# Designing a nanobody against ClpB

The target is the ATP-dependent chaperone ClpB from Marinithermus hydrothermalis.

Target sequence: MMQGMQHLDQTLYYLGRTDKEGTLDLVYLQGPEGKLAVVFTTRAGSEKVRPLIPYEVGAGLVVYAAKDWRDKEVLFRLMWDQGARQYLVDLDPEAKGKVRVYTVEEALAYIESHKRNSSCL

Starting nanobody, numbered sequentially: QVQLQESGGGLVQAGGSLRLTCALSERIPNIFSMGWFRQPPGKEREFVASLIWKTDSTHYTDSVKGRFTISRDNAENTLYLQMNSLKTEDTAVYYCAALDFVRGSDRPPFDYWGQGTQVTVSS

Computed backbone of the complex, before any changes:
Amino acid sequence: MMQGMQHLDQTLYYLGRTDKEGTLDLVYLQGPEGKLAVVFTTRAGSEKVRPLIPYEVGAGLVVYAAKDWRDKEVLFRLMWDQGARQYLVDLDPEAKGKVRVYTVEEALAYIESHKRNSSCL
Amino acid sequence: QVQLQESGGGLVQAGGSLRLTCALSERIPNIFSMGWFRQPPGKEREFVASLIWKTDSTHYTDSVKGRFTISRDNAENTLYLQMNSLKTEDTAVYYCAALDFVRGSDRPPFDYWGQGTQVTVSS
């Protein structure tokens, strides 16, 4: 279940913006199975996707970083609260390979286990 | 409200060809990609092919590479799947689907599956 979650061991980058009320709002891919959140293991990867997002959705987007486990918990909790149950890592519009889909719930469990271990030190 | 409608399925002999069409009722303004999936009898729906709308980059499952071609006609809001050298294993209901950029604050999504079109390949 937690196998293949190693992308969480590093800084993650994501695209978002603050709405009129000051609440952070993320960009998702919407498909027939629901919302898919998108995170990146490099800032450059996030910048590659930004120009593919039409102005209506993409105006005012900023690249954010989730560096520590608390940042990551906030990020993945926000995904959950905004209705996403799955996410992608390193979406690449030029890629020819398989795209792996991860679950937000498994990511939150991985984050919690690593927060707990750190707190014990 | 966007609707997807597949057509072009039917009965064909092994080695034959079919061209599936997916018509969109209107342009999806924030489209990222479109693709084809299939559900063989008694099996789960599986990925067949996809196309990233702005770049025309394509991806195919291994079993159809070299036989199937995904393409689009932007002027007609249409996605195609050209299926050549058909095999009995290609028998399935074929669906088109869309993947679209949205914000988290957007209302719940519309259903982006089509109704499906049956392809039956006989020996």
């Amino acid at each position: 279940m937690m196998q293949g979650m190693q992308h969480l061991d590093q800084t993650l980058y994501y695209l978002g913006r603050t709405d009129k009320e000051g609440t952070l709002d993320l960009v998702y891919l919407q498909g027939p199975e629901g919302k898919l959140a998108v995170v990146f293991t490099t800032r450059a990867g996030s910048e590659k996707v930004r120009p593919l997002i039409p102005y209506e959705v993409g105006a005012g987007l900023v690249v954010y970083a989730a560096k520590d486990w608390r940042d990551k918990e906030v990020l993945f909790r926000l995904m959950w609260d905004q209705g996403a149950r799955q996410y992608l890592v390193d979406l690449d519009p030029e890629a020819k390979g398989k795209v792996r889909v991860y679950t937000v719930e498994e990511a939150l469990a991985y984050i919690e286990s690593h927060k707990r271990n750190s707190s014990c030190l | 409200q966007v609707q997807l409608q597949e057509s072009g399925g039917g009965l064909v002999q092994a080695g034959g060809s079919l061209r599936l069409t997916c018509a969109l009722s209107e342009r999806i303004p924030n489209i990222f990609s479109m693709g084809w999936f299939r559900q063989p009898p008694g099996k789960e729906r599986e990925f067949v092919a996809s196309l990233i709308w702005k770049t025309d980059s394509t991806h195919y499952t291994d079993s159809v590479k070299g036989r199937f071609t995904i393409s689009r006609d932007n002027a007609e809001n249409t996605l195609y799947l050209q299926m050549n050298s058909l095999k009995t294993e290609d028998t399935a209901v074929y669906y088109c689907a869309a993947l679209d950029f949205v914000r988290g604050s957007d209302r719940p999504p519309f259903d982006y599956w089509g109704q499906g079109t049956q392809v039956t390949v006989s020996s």

All structures and binding outcomes here are computed predictions, not measurements.

## 1. Positions 59, 104 and 109

The binder's His59 (CDR2) contacts target Lys96 and Gly97. In CDR3, Gly104 hydrogen-bonds to target Asp25, Leu26 and Lys35, while Pro109 has no steady contact. What follows from His59 to Glu, Gly104 to His and Pro109 to Asp?

Prediction: The candidate is computed to be neutral, so the start remains the running best. Glu59 bonds to the target's Gly97 backbone, and His104 keeps glycine's partners while reaching Gln82. Individual effects may be small or may cancel.

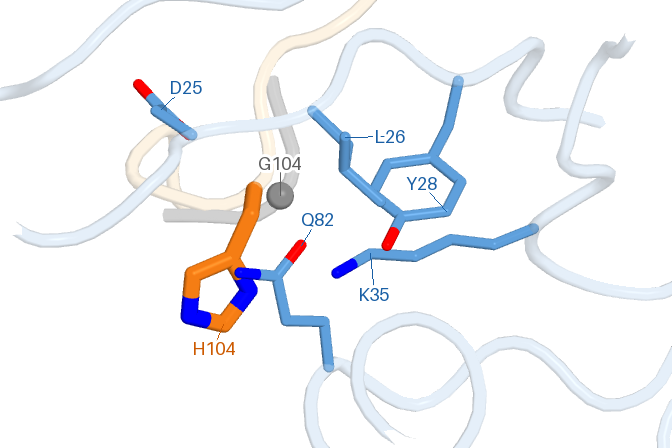
Gly104 to His near target Asp25, Leu26 and Lys35, with the old side chain gray, the new one orange and the target blue. Only one of the repeated predictions is pictured each time, with dashes for its possible hydrogen bonds; the discussion ignores those that don't recur across predictions.

## 2. Position 100

Asp100 in CDR3 pairs backbone to backbone with target Gln30. Does Asp100 to Glu matter?

Prediction: This mutation is computed to be favorable and joins the running best. The backbone bond stays the same, and the contacts do not explain the gain.

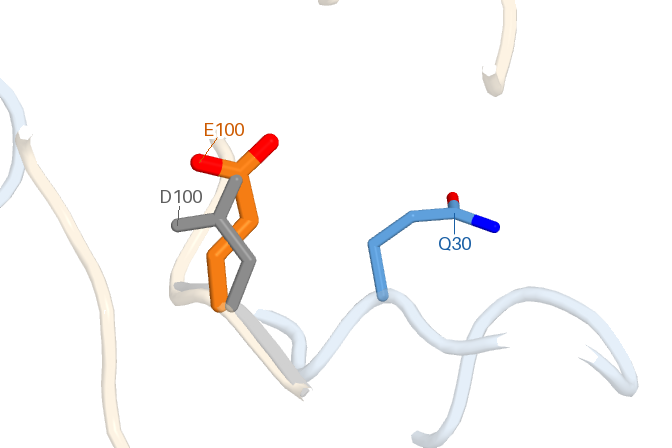
Asp100 to Glu beside target Gln30.

## 3. Positions 99, 104 and 112

In CDR3, Leu99 grazes target Gln30, Gly31 and Pro32, and Tyr112 rests against them. Gly104 bonds to target Asp25, Leu26 and Lys35. How do Leu99 to Gln, Gly104 to Tyr and Tyr112 to Asn fare?

Prediction: Together they are computed to be unfavorable and are dropped. Gln99 and Asn112 contact only target Gly31, while Tyr104 reaches Gln82 but loses Lys35. Reduced coverage of this patch may contribute, though no mutation is isolated.

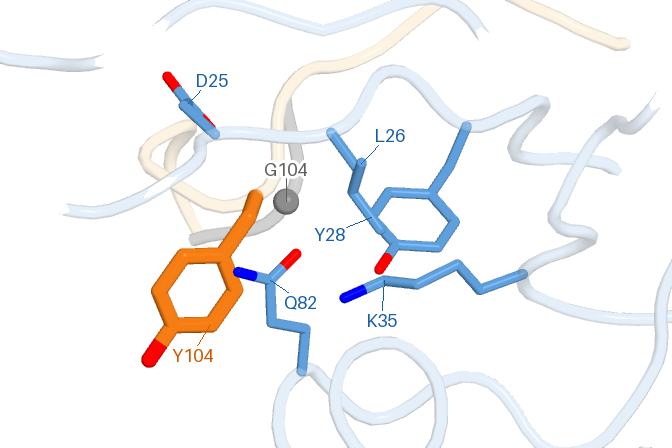
Gly104 to Tyr near target Asp25, Lys35 and Gln82.

## 4. Position 99

The binder's Leu99 only brushes target Gln30 to Pro32. What does Leu99 to Pro do?

Prediction: It is computed to be strongly unfavorable and is discarded. The model cannot place this binder with confidence. Proline restricts the backbone and lacks an amide hydrogen, so it may distort the neighboring stretch that pairs with the target.

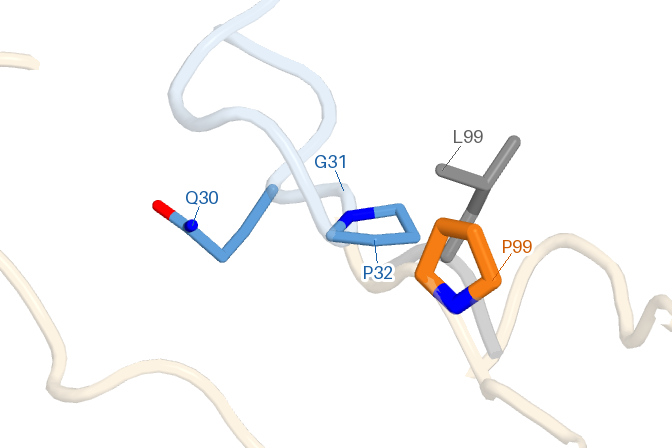
Leu99 to Pro with target Gln30, Gly31 and Pro32.

## 5. Position 103

Arg103 in CDR3 lies against target Val57 and Arg17, close to the latter's positive charge. What about Arg103 to Phe?

Prediction: The exchange is computed to be favorable and is carried forward. Phe103 contacts target Arg17, Asp25, Val27, Val57 and Leu61. It probably both removes a repulsion and fills a largely hydrophobic patch.

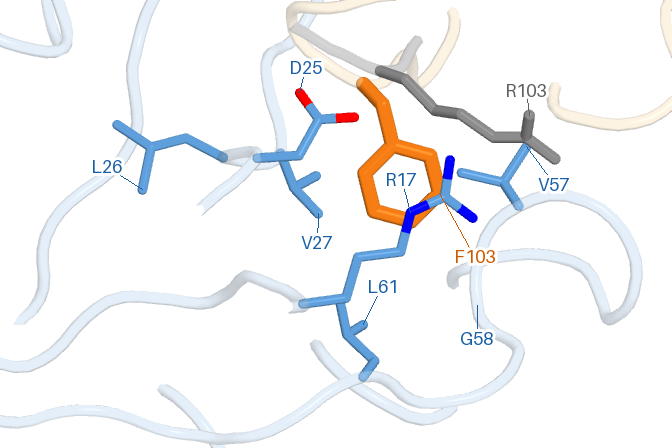
Arg103 to Phe among target Arg17, Val27, Val57 and Leu61.

## 6. Position 102

Val102 in CDR3 pairs with the backbone of target Tyr28 and nestles against Tyr28 and Gln30. How does Val102 to Leu compare?

Prediction: Leucine is computed to be unfavorable, so valine stays. The backbone bond and Gln30 contact survive, but packing against Tyr28 goes. Valine's compact, beta-branched shape may suit this strand-like pairing better.

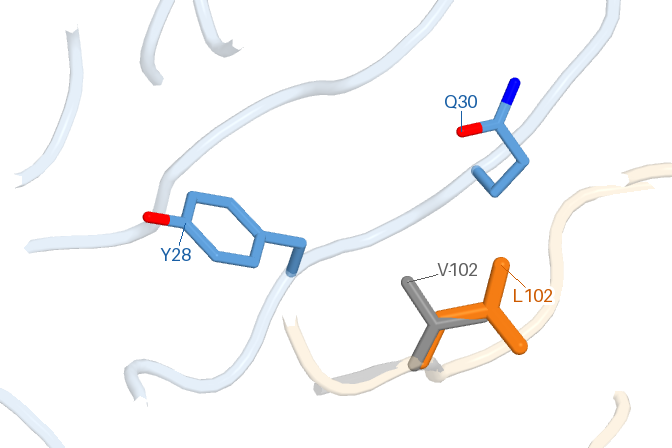
Val102 to Leu beside target Tyr28 and Gln30.

## 7. Positions 57, 102 and 109

Ser57 in CDR2 now skims target Pro93 and Glu94, Val102 lies against target Tyr28 and Gln30, and Pro109 has no lasting partner. What comes of Ser57 to Arg, Val102 to Leu and Pro109 to Asn?

Prediction: The combination is computed to be favorable, and all three enter the running best. Arg57 forms a salt bridge with target Glu94, and the binder's Arg27 gains one with Glu56. Leu102 again loses its Tyr28 packing, and Asn109 makes no steady contact. The charge pairs may help, but the credit cannot be divided.

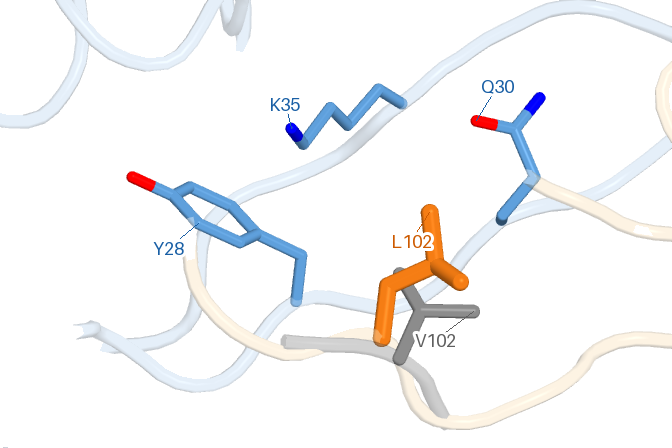
Val102 to Leu with target Tyr28, Gln30 and Lys35.

## 8. Position 102

The binder's Leu102 bonds to target Tyr28 through the backbone and touches Gln30. What is the effect of Leu102 to Tyr?

Prediction: Tyrosine is computed to be strongly unfavorable and is set aside. It contacts target Tyr28, Leu29, Gln30 and Lys35, yet the binder's Arg27 salt bridge and Ala97's contact with target Pro32 disappear. The bulky ring may shift the binder, costing more than it adds.

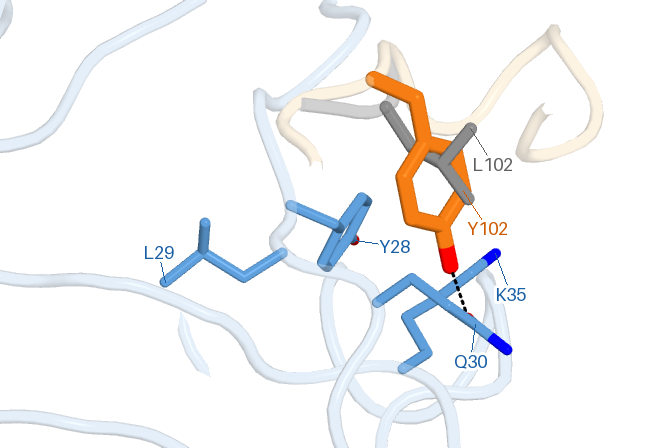
Leu102 to Tyr among target Tyr28, Leu29, Gln30 and Lys35.

## 9. Position 108

Pro108 in CDR3 leans on target Gln30. Where does Pro108 to Ser lead?

Prediction: The result is computed to be strongly unfavorable, and proline remains. Serine scarcely reaches Gln30, and the binder's bonds to target Glu56 and Pro51 are lost. Proline probably supplies both packing and loop rigidity.

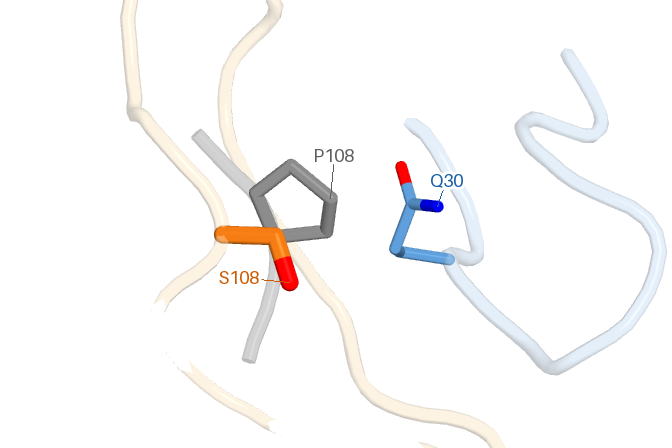
Pro108 to Ser beside target Gln30.

## 10. Position 57

The binder's Arg57 forms a salt bridge with target Glu94. What happens with Arg57 to Gln?

Prediction: This change is computed to be neutral, and the running best keeps arginine. Gln57 still rests against Glu94, which suggests that the salt bridge itself is dispensable.

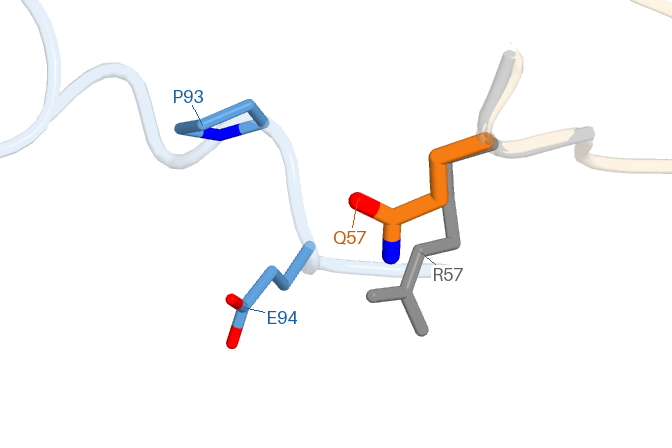
Arg57 to Gln near target Pro93 and Glu94.

## 11. Positions 32, 100 and 103

Phe32 in CDR1 contacts target Leu29, Leu52 and Leu91. Glu100 lies along target Gln30, and Phe103 covers Arg17, Val27, Ile53, Val57 and Leu61. How do Phe32 to Tyr, Glu100 to Val and Phe103 to Leu perform?

Prediction: The set is computed to be strongly unfavorable and is not kept. Tyr32 trades target Leu52 for Pro93, Val100 retains only its backbone bond, and Leu103 reaches just Val27 and Val57. Poorer packing is a plausible shared cause.

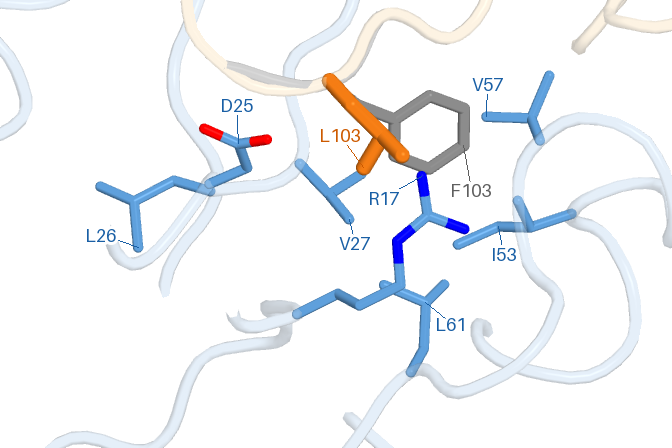
Phe103 to Leu among target Val27, Ile53, Val57 and Leu61.

## 12. Position 52

Ile52 in CDR2 lightly touches target Pro93. Does Ile52 to Thr make a difference?

Prediction: Threonine is computed to be unfavorable, so isoleucine stays. The slight Pro93 contact persists, leaving the decline unexplained by the contacts.

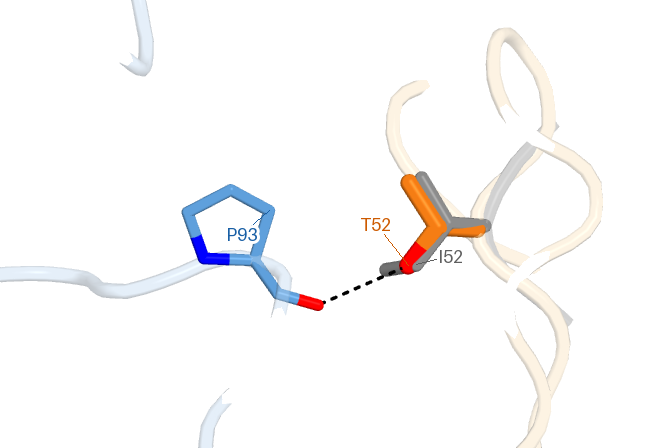
Ile52 to Thr near target Pro93.

## 13. Positions 100, 102 and 103

The binder's Glu100 and Leu102 pair with target Gln30 and Tyr28, while Phe103 occupies the patch around Val27. What do Glu100 to Val, Leu102 to Val and Phe103 to Arg bring?

Prediction: This candidate is computed to be strongly unfavorable and is dropped. Val102 regains packing against target Tyr28, but Val100 loses it against Gln30. Arg103 leaves the hydrophobic patch and faces Arg17 again. Candidate 5 makes that reversal a likely contributor.

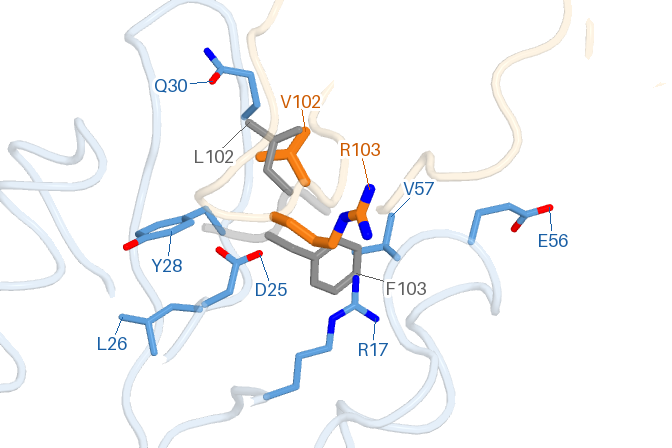
Phe103 to Arg and Leu102 to Val near target Arg17, Tyr28 and Gln30.

## 14. Position 111

Asp111 in CDR3 makes only glancing contact with target Gln30 to Pro32. How does Asp111 to Asn turn out?

Prediction: Removing the charge is computed to be strongly unfavorable, and aspartate stays. Asn111 has no steady contact, and the binder's Trp113 loses target Glu33. Aspartate may help shape the loop's base, though the contacts cannot establish this.

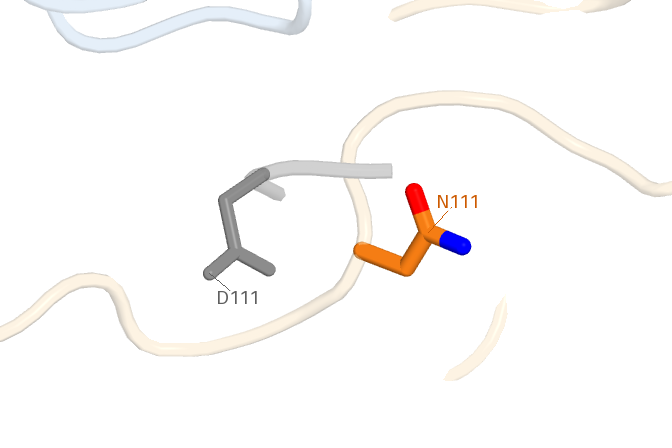
Asp111 to Asn, with the old binder laid onto the new pose and no target residue near enough to draw.

## 15. Positions 57, 104 and 110

The binder's Arg57 pairs with target Glu94, Gly104 bonds to Leu26 and Lys35, and Phe110 in CDR3 skims Gln30 to Pro32. What results from Arg57 to Ala, Gly104 to Leu and Phe110 to Trp?

Prediction: These mutations are computed to be strongly unfavorable and are left out. Ala57 touches target Glu94 without a salt bridge, Leu104 gains Asp25 and Gln82 but loses Lys35, and Trp110 has no steady partner. Added bulk may disturb CDR3, although His104 was tolerated in candidate 1 and no single cause is isolated.

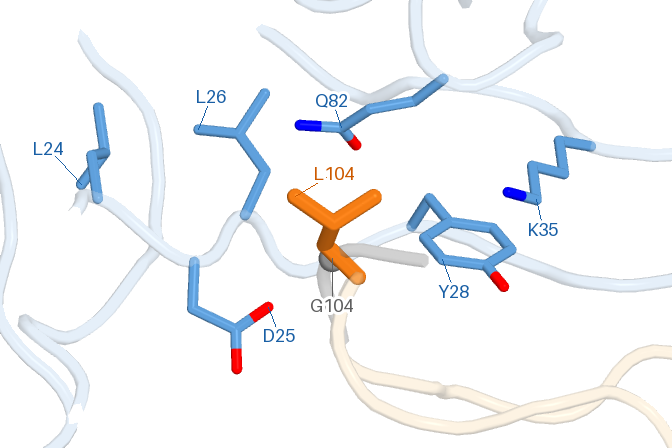
Gly104 to Leu near target Asp25, Leu26, Lys35 and Gln82.

## What the predictions favor

Candidate 7 is the overall best, computed to be far more favorable than the start, with a confidently modelled interface. It carries Ser57 to Arg, Asp100 to Glu, Val102 to Leu, Arg103 to Phe and Pro109 to Asn.

Final sequence: QVQLQESGGGLVQAGGSLRLTCALSERIPNIFSMGWFRQPPGKEREFVASLIWKTDRTHYTDSVKGRFTISRDNAENTLYLQMNSLKTEDTAVYYCAALEFLFGSDRPNFDYWGQGTQVTVSS

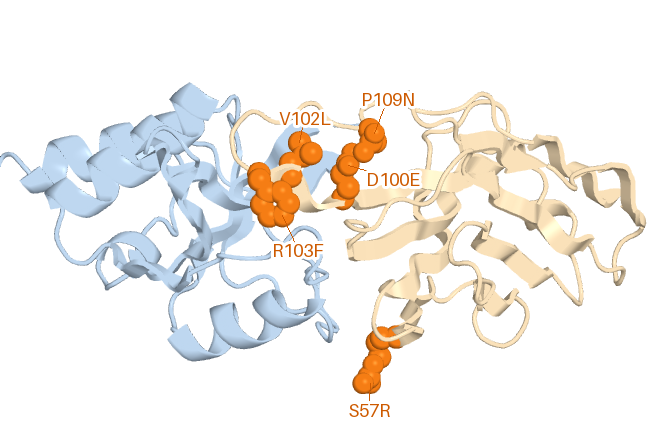
The final complex, with the target pale blue, the binder pale orange and side chains that differ from the start as orange spheres.

The predictions favor a CDR3 whose positions 100, 102 and 104 pair with the target backbone at Gln30, Tyr28 and Leu26. Glutamate suits 100, and a modest aliphatic residue suits 102, where valine beats leucine in the direct comparison. Phe103 fills the hydrophobic patch beside target Arg17, while Phe32 and Phe101 cover target Leu29 and Leu52. Position 57 accepts arginine or glutamine opposite target Glu94.

The predictions also favor keeping the binder's Ile52, Pro108 and Asp111, despite their limited contacts. They argue against proline at 99, tyrosine at 102 and arginine at 103.